# Tuning an antibody against Legionella Ribonuclease H

A leucine near the start of a helix stood out on the target, Ribonuclease H from Legionella pneumophila: much of the starting antibody's CDR-H3 loop gathered around it. The rest of the site ran along that helix and across two neighboring strands joined by a short loop.

Target sequence: MKVEIYTDGACKGNPGPGGWGVLLRYNGREKTLHGGEAQTTNNRMELMAAIKGLEALKRPCEVDLYTDSQYLQQGMKEWIKTWKRNGWRNSKKELVKNAELWKSLDNLASIHNIHWHWVKGHSGHLENDLVDALANLGIEELS

Starting antibody Fv: VH: QVQLQESGPGLVKPSETLSLTCTVSGFSMSGANWHWVRQAPGKGLEWLGVIDYGGDTLYNTPFTSRLTISVDTSKNQFSLKLSSVTAADTAVYYCARREAMFYDHWGQGTLVTVSS VL: EIVLTQSPDFQSVTPKEKVTITCRASQSINILLHWYQQKPDQSPKLLIKHAKTLASGIPSRFSGSGSGTDFTLTINSLEAEDAATYYCQQNDDGVTTFGQGTKLEIK

Folding the sequences together gives this model.
Amino acid sequence: MKVEIYTDGACKGNPGPGGWGVLLRYNGREKTLHGGEAQTTNNRMELMAAIKGLEALKRPCEVDLYTDSQYLQQGMKEWIKTWKRNGWRNSKKELVKNAELWKSLDNLASIHNIHWHWVKGHSGHLENDLVDALANLGIEELS
Amino acid sequence: QVQLQESGPGLVKPSETLSLTCTVSGFSMSGANWHWVRQAPGKGLEWLGVIDYGGDTLYNTPFTSRLTISVDTSKNQFSLKLSSVTAADTAVYYCARREAMFYDHWGQGTLVTVSS
Amino acid sequence: EIVLTQSPDFQSVTPKEKVTITCRASQSINILLHWYQQKPDQSPKLLIKHAKTLASGIPSRFSGSGSGTDFTLTINSLEAEDAATYYCQQNDDGVTTFGQGTKLEIK
């Protein structure tokens, strides 16, 4: 089953109130998800969006996942290999920031066949506009 | 720019099959959902169904027994067939593209009259 | 199925007046409500997406508001060219529904 997933994270301040948005597209249908956290970071919200989008899948899928997060890009392309070997620790032997979310993404990437699409943020694409609006809705709902 | 154009017969006899084609130009059909919407004279908009580029369809419940939507990716077209038509099926038929849950492009519409 | 109910069905309006049209959903649709303008013998035209975001090329006298079940389209200073029928739209799990429409005529 092929699924497209568009994701975005947003945060007012870093740290501060943040939100995440997801658009899933499959079988001629569209579904959205969103949420927020009162004290968070933009990077955490970007990871959460990807996790929540993938968690919504009820079975292993072929996934085209679109994100503008350089943090997510670098983690999935480069850092995760080293982290898995060294127990999720940085050069100071401390757990990497957001280690629990990275472990969740690694597990989801073992379940689904994910094709990552690293897009330039705020490029005027309609799907990116929607997930940005959903992330901001997640923030607005916190108050 | 994406451009959509409906084509097909403007007159169909009762009990026969209404058949329309939407030609998509100026853009690839991949990555979007392709819809048929109709509007009876003096009435509101009525959604008929959707097809994605892979050929998966979803139809509005009243039409599930009579409606077929198909796609021809080599011609950048998608089509509507509505069987067993009556005068109640007289309407302007629009094809439309749905992106991010709204319709951003519409064809100009084609009137189909069902009359003996 | 999610039902969209518009109000009013018809309104006779004067240029430069502020005009308000409402759309109520039978259950929450968050911000996923869109507005269209349709002039006689023309295709629908997107005005507002996602409750309040103005579509490209749409004059700033148009605005949208609301979330959940209650949504409003506002024309802040009506122009003669705004005489048209206005529709709200949502989709849920792929199924699209439209409001019944609101016709604005110039006095």

Every structure here, and every gain, loss or neutral result, was a computational estimate rather than a measurement. Residues are numbered sequentially along each chain, not by an antibody numbering scheme. Each variant was compared with the parent sequence, meaning the best design up to that point.

## 1. Light-chain Lys52 to Arg

The model predicted improved binding for light-chain Lys52 to Arg, and the swap was kept. Both side chains formed a salt bridge from CDR-L2 to target Glu140. Arginine spreads its charge over a broader group, but the contacts alone did not explain the gain.

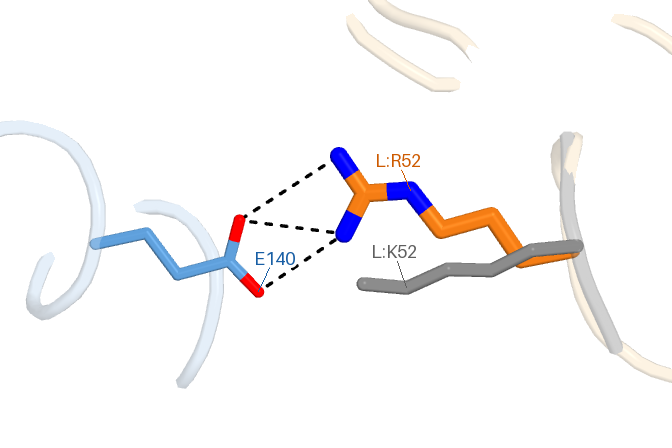
Light-chain Lys52 to Arg beside target Glu140, with the old side chain gray, the new one orange and the target's residues blue. Throughout, dashed lines are the polar contacts of just the one model drawn; the discussion ignores those that don't recur across predictions.

## 2. Heavy-chain Asn33 to Lys

The computed change in binding for heavy-chain Asn33 to Lys was a large decrease. The CDR-H1 asparagine had rested against Gly28 in the target's loop. With lysine, no reliable bound structure emerged, so a poor fit for the longer side chain was only a possible explanation.

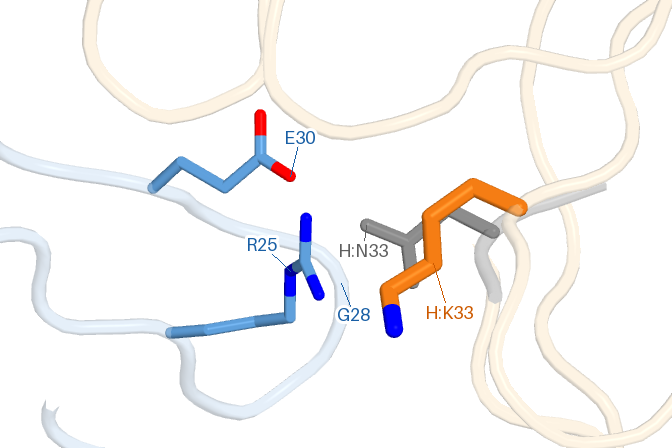
Heavy-chain Asn33 to Lys, with target Arg25, Gly28 and Glu30.

## 3. Light-chain Ile31 to Pro

The binding prediction for light-chain Ile31 to Pro was a heavy loss. From CDR-L1, isoleucine had covered a hydrophobic patch of the target's helix: Ala133, Leu134 and Leu137. The proline variant could not be placed with confidence. Its compact ring may have covered less of the patch or distorted the antibody loop.

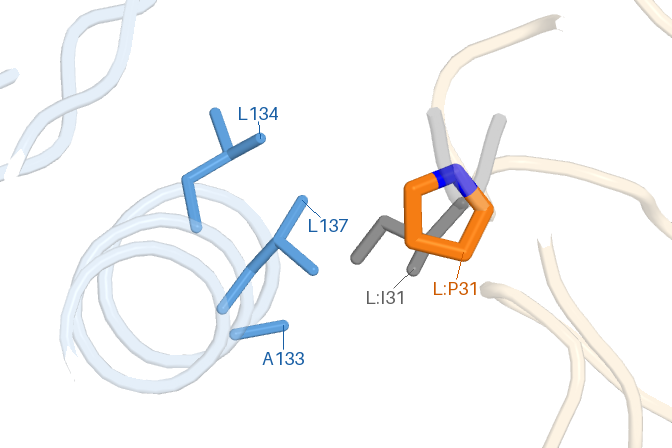
Light-chain Ile31 to Pro, with target Ala133, Leu134 and Leu137.

## 4. Heavy-chain Arg98 to Leu

Modelled binding improved with heavy-chain Arg98 to Leu, which joined the parent sequence. The CDR-H3 arginine had made a salt bridge with target Glu30 and a hydrogen bond to the backbone of target Gly28. Leucine simply lay against Glu30. Nearby, heavy-chain Asp52 settled against target Gly28, while heavy-chain Met101 lost touch with target Thr32 and Leu130. Burying a charge means stripping away water, and perhaps arginine's polar bonds had not repaid that cost.

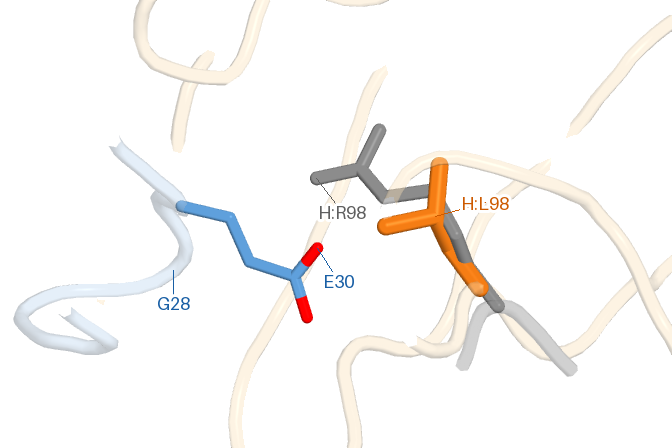
Heavy-chain Arg98 to Leu, with target Gly28 and Glu30.

## 5. Heavy-chain Asn33 to Gln

For heavy-chain Asn33 to Gln, predicted binding decreased sharply. Glutamine still touched target Gly28 and even added a hydrogen bond to its backbone. However, packing was lost between heavy-chain Asp56 and target Asn27, and between light-chain Asp93 and target Arg29. Together with the lysine result, this suggested that extra length here unsettled the fit around the target's loop.

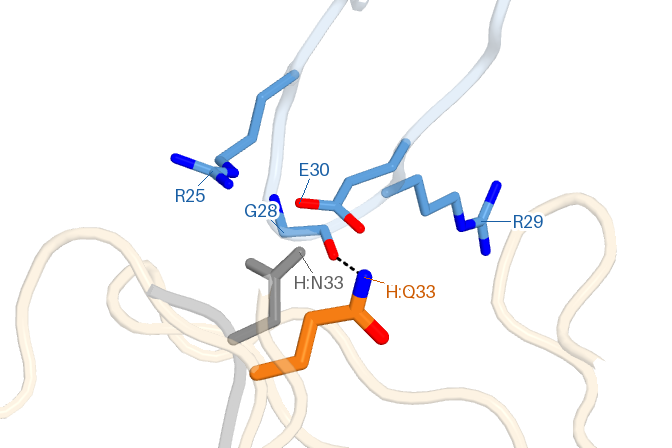
Heavy-chain Asn33 to Gln, with target Arg25, Gly28, Arg29 and Glu30.

## 6. Heavy-chain Glu99 to Arg

The call for heavy-chain Glu99 to Arg was a large predicted gain, and the swap was carried forward. The CDR-H3 glutamate had paired with target Arg25 while sitting near the like charge of target Glu127. Arginine reversed that arrangement, forming a salt bridge with Glu127 while lying near Arg25. It also kept contact with target Leu126 and hydrogen-bonded to the backbone of target Ser123.

Heavy-chain Asn33 and Asp52 gained hydrogen bonds to the target's loop backbone, and heavy-chain Ala100 came against Glu127. Of the target's two opposing charges, Glu127 appeared to be the more useful partner.

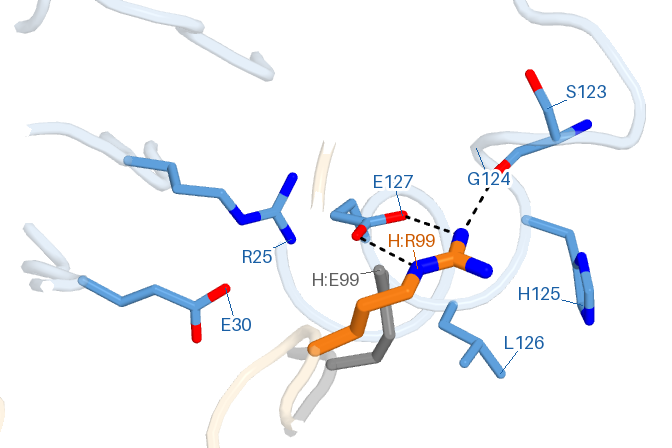
Heavy-chain Glu99 to Arg, with target Arg25, Ser123, Leu126 and Glu127.

## 7. Heavy-chain Asp52 to Gln

The model predicted badly impaired binding for heavy-chain Asp52 to Gln. The CDR-H2 aspartate had nestled against target Asn27 and Gly28, hydrogen-bonding to their backbones. Glutamine met target Arg29 instead, and heavy-chain Leu98 parted from target Glu30. The longer side chain probably could not tuck into the same space.

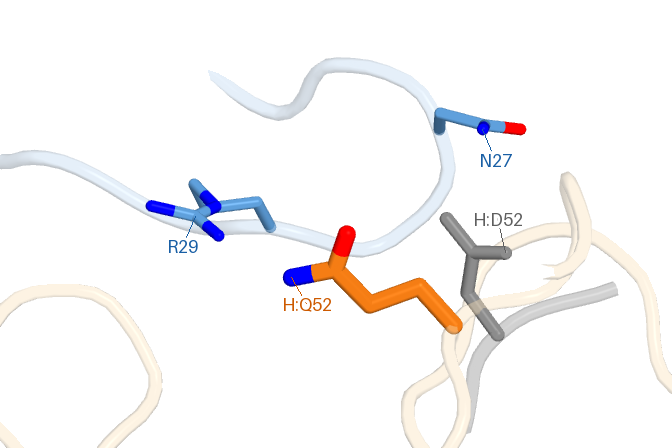
Heavy-chain Asp52 to Gln, with target Asn27 and Arg29 and the old binder superimposed on the new pose.

## 8. Heavy-chain Ala100 to Trp

Computed binding fell steeply with heavy-chain Ala100 to Trp. The CDR-H3 alanine had fitted against target Leu126, Glu127 and Leu130, its backbone hydrogen-bonded to target Glu30. Tryptophan added a hydrogen bond to Glu127 but left Leu130, and the antibody shifted. Heavy-chain Tyr53 reached target Asn27, while heavy-chain Gly31 and Asp52 lost their hydrogen bonds to the target. The ring was probably too bulky for the original fit.

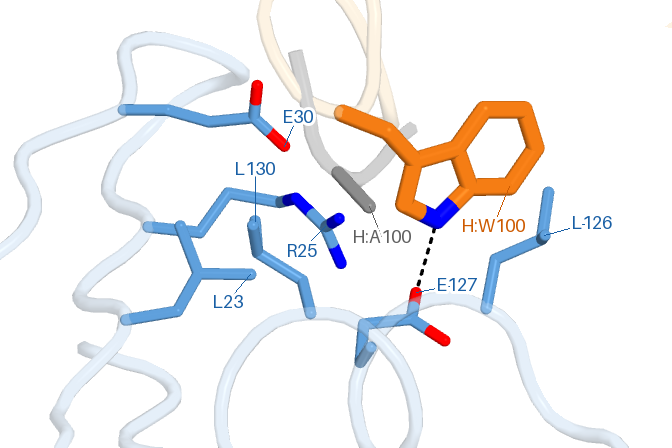
Heavy-chain Ala100 to Trp, with target Glu30, Leu126, Glu127 and Leu130.

## 9. Heavy-chain Leu98 to Phe

The binding prediction for heavy-chain Leu98 to Phe was essentially no change, so leucine stayed. Both residues leaned on target Glu30, suggesting that this position accepted more than one hydrophobic shape.

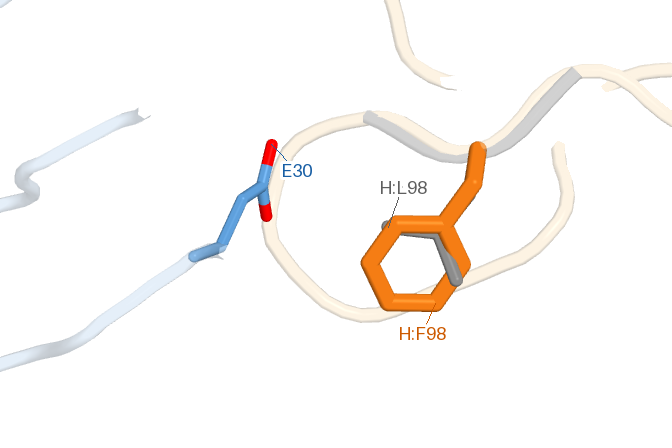
Heavy-chain Leu98 to Phe, with target Glu30.

## 10. Heavy-chain Arg99 to Tyr

Modelled binding was much weaker for heavy-chain Arg99 to Tyr. Tyrosine kept touching target Leu126 and hydrogen-bonded to target Arg25 and Glu127, but gave up the Glu127 salt bridge and the bond to target Ser123. Heavy-chain Asp52 also lost its hydrogen bonds to the target's loop. A neutral ring apparently could not replace arginine's charge and flexible reach.

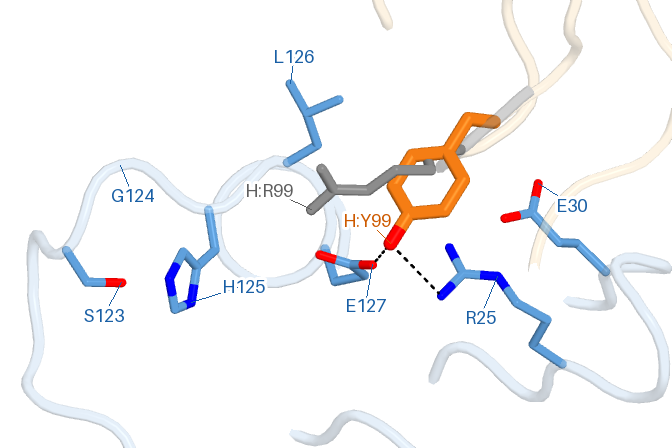
Heavy-chain Arg99 to Tyr, with target Arg25, Ser123, Leu126 and Glu127.

## 11. Heavy-chain Met101 to Tyr

Heavy-chain Met101 to Tyr brought a large decrease in predicted binding. The CDR-H3 methionine had touched target Glu30 and bonded to it through its own backbone. Tyrosine preserved this, added hydrogen bonds to the target backbone at Glu30 and Lys31, and reached target Thr32 and Leu130. Yet heavy-chain Gly31 and Asp52 lost their hydrogen bonds to the target, so accommodating the ring may have cost more elsewhere than it earned locally.

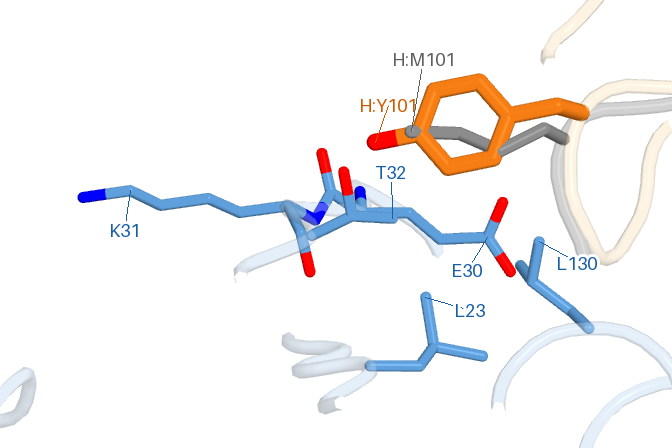
Heavy-chain Met101 to Tyr, with target Glu30, Lys31, Thr32 and Leu130.

## 12. Heavy-chain Ala100 to Val

The call for heavy-chain Ala100 to Val was a large predicted loss. Valine retained alanine's contacts, but heavy-chain Asp104 left target Leu126, and the salt bridge from light-chain Lys49 to target Asp129 disappeared. Even modest extra bulk seemed to push neighbors off the helix.

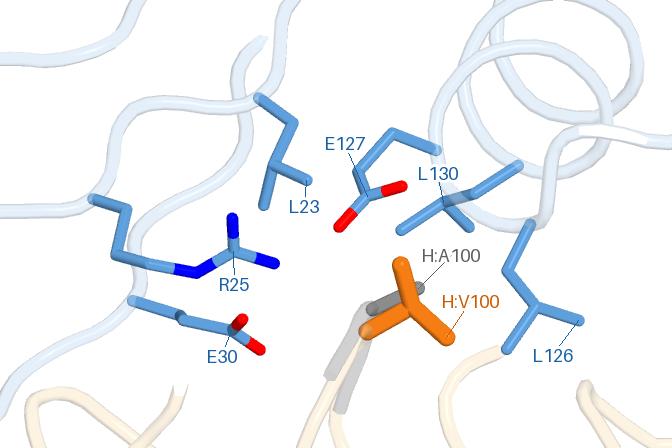
Heavy-chain Ala100 to Val, with target Glu30, Leu126, Glu127 and Leu130.

## 13. Heavy-chain Asp52 to Asn

The model predicted roughly unaltered binding for heavy-chain Asp52 to Asn, and the parent sequence kept aspartate. Asparagine touched only target Gly28, without the backbone hydrogen bonds, while light-chain Asp93 gained a hydrogen bond to target Tyr26. Set beside glutamine, this suggested that size mattered more here than charge or those particular bonds.

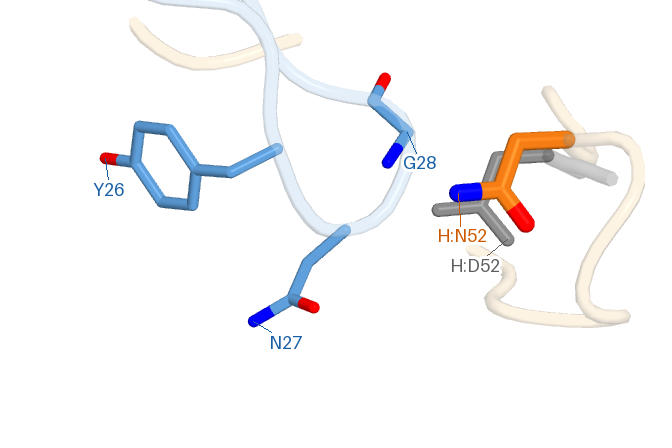
Heavy-chain Asp52 to Asn, with target Tyr26, Asn27 and Gly28.

## 14. Light-chain Leu32 to Ser

Computed binding hardly changed with light-chain Leu32 to Ser, so the swap was not kept. The CDR-L1 leucine had rested on target Thr32, whereas serine only grazed it and target Leu130. Heavy-chain Asp52 also lost its bond to target Asn27. New contacts, including a hydrogen bond from light-chain Asn30 to Thr32, may have compensated.

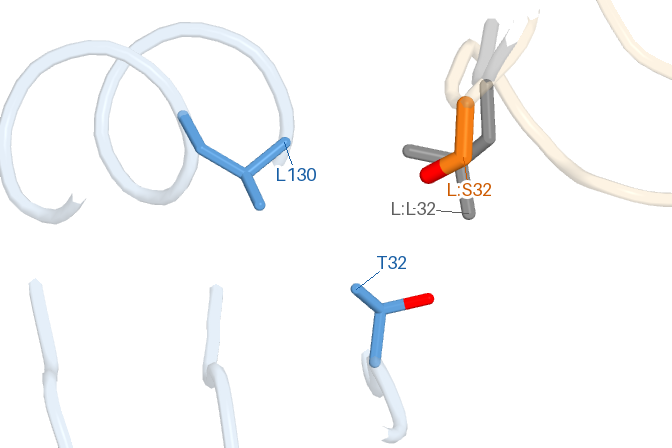
Light-chain Leu32 to Ser, with target Thr32 and Leu130.

## 15. Heavy-chain Ala100 to Lys

The binding prediction for heavy-chain Ala100 to Lys was a severe loss. Lysine kept alanine's contacts, adding a salt bridge with target Asp129 and a hydrogen bond to the backbone of target Leu126. But heavy-chain Phe102 and Asp104 came away from Leu126, and light-chain Ile31 from target Leu134. As with tryptophan and valine, crowding was the likely cause.

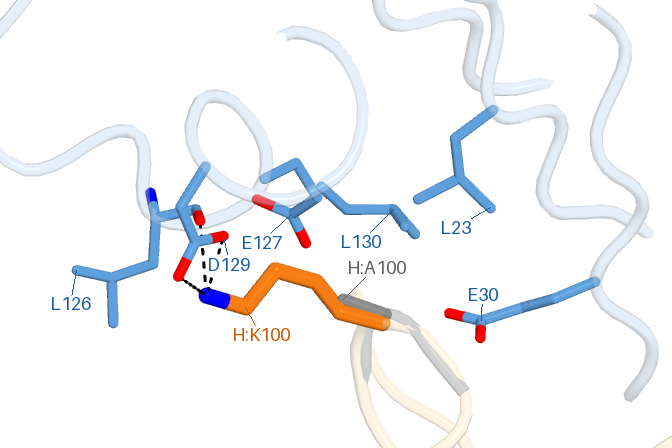
Heavy-chain Ala100 to Lys, with target Leu126, Glu127, Asp129 and Leu130.

## 16. Light-chain Arg52 to Gly

Modelled binding was about the same for light-chain Arg52 to Gly, and arginine remained. Glycine gave up the salt bridge with target Glu140 and made no lasting contact. That bridge therefore looked dispensable, leaving arginine's earlier advantage over lysine unexplained.

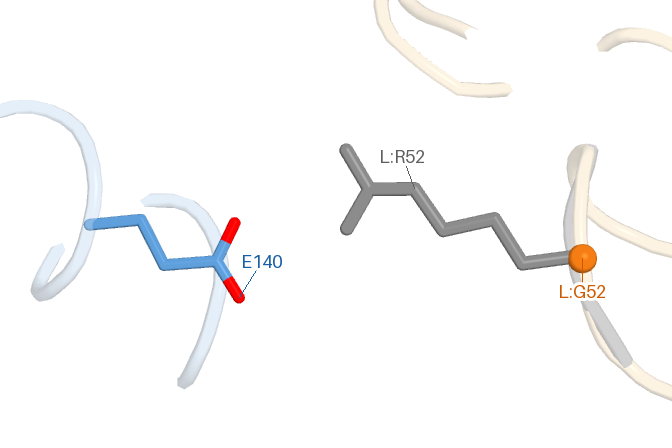
Light-chain Arg52 to Gly, with target Glu140.

## What this target wanted

The best design combined light-chain Lys52 to Arg with heavy-chain Arg98 to Leu and Glu99 to Arg. Its predicted binding was far better than the starting antibody's, and its interface was modelled with confidence.

Final antibody Fv: VH: QVQLQESGPGLVKPSETLSLTCTVSGFSMSGANWHWVRQAPGKGLEWLGVIDYGGDTLYNTPFTSRLTISVDTSKNQFSLKLSSVTAADTAVYYCARLRAMFYDHWGQGTLVTVSS VL: EIVLTQSPDFQSVTPKEKVTITCRASQSINILLHWYQQKPDQSPKLLIKHARTLASGIPSRFSGSGSGTDFTLTINSLEAEDAATYYCQQNDDGVTTFGQGTKLEIK

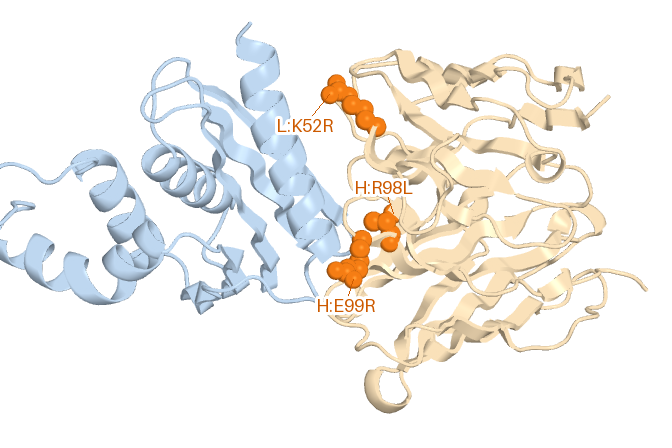
The whole final complex, with the target pale blue, the binder pale orange and the side chains that differ from the start as orange spheres.

The predictions favored an interface centered on CDR-H3. Heavy-chain position 99 did best with arginine facing target Glu127, and position 98 with a hydrophobic leucine or phenylalanine against target Glu30. Heavy-chain Ala100 appeared to need its small size beside target Leu126, and heavy-chain Met101 was preferred to tyrosine.

Around that core, the predictions favored short polar side chains at heavy-chain positions 33 and 52, against target Gly28, and hydrophobic light-chain Ile31 on the helix. Light-chain positions 32 and 52 were more forgiving. The swaps to avoid were proline at light-chain position 31, longer side chains at heavy-chain positions 33 and 52, and added bulk at heavy-chain positions 100 and 101, where new local bonds came with lost contacts elsewhere.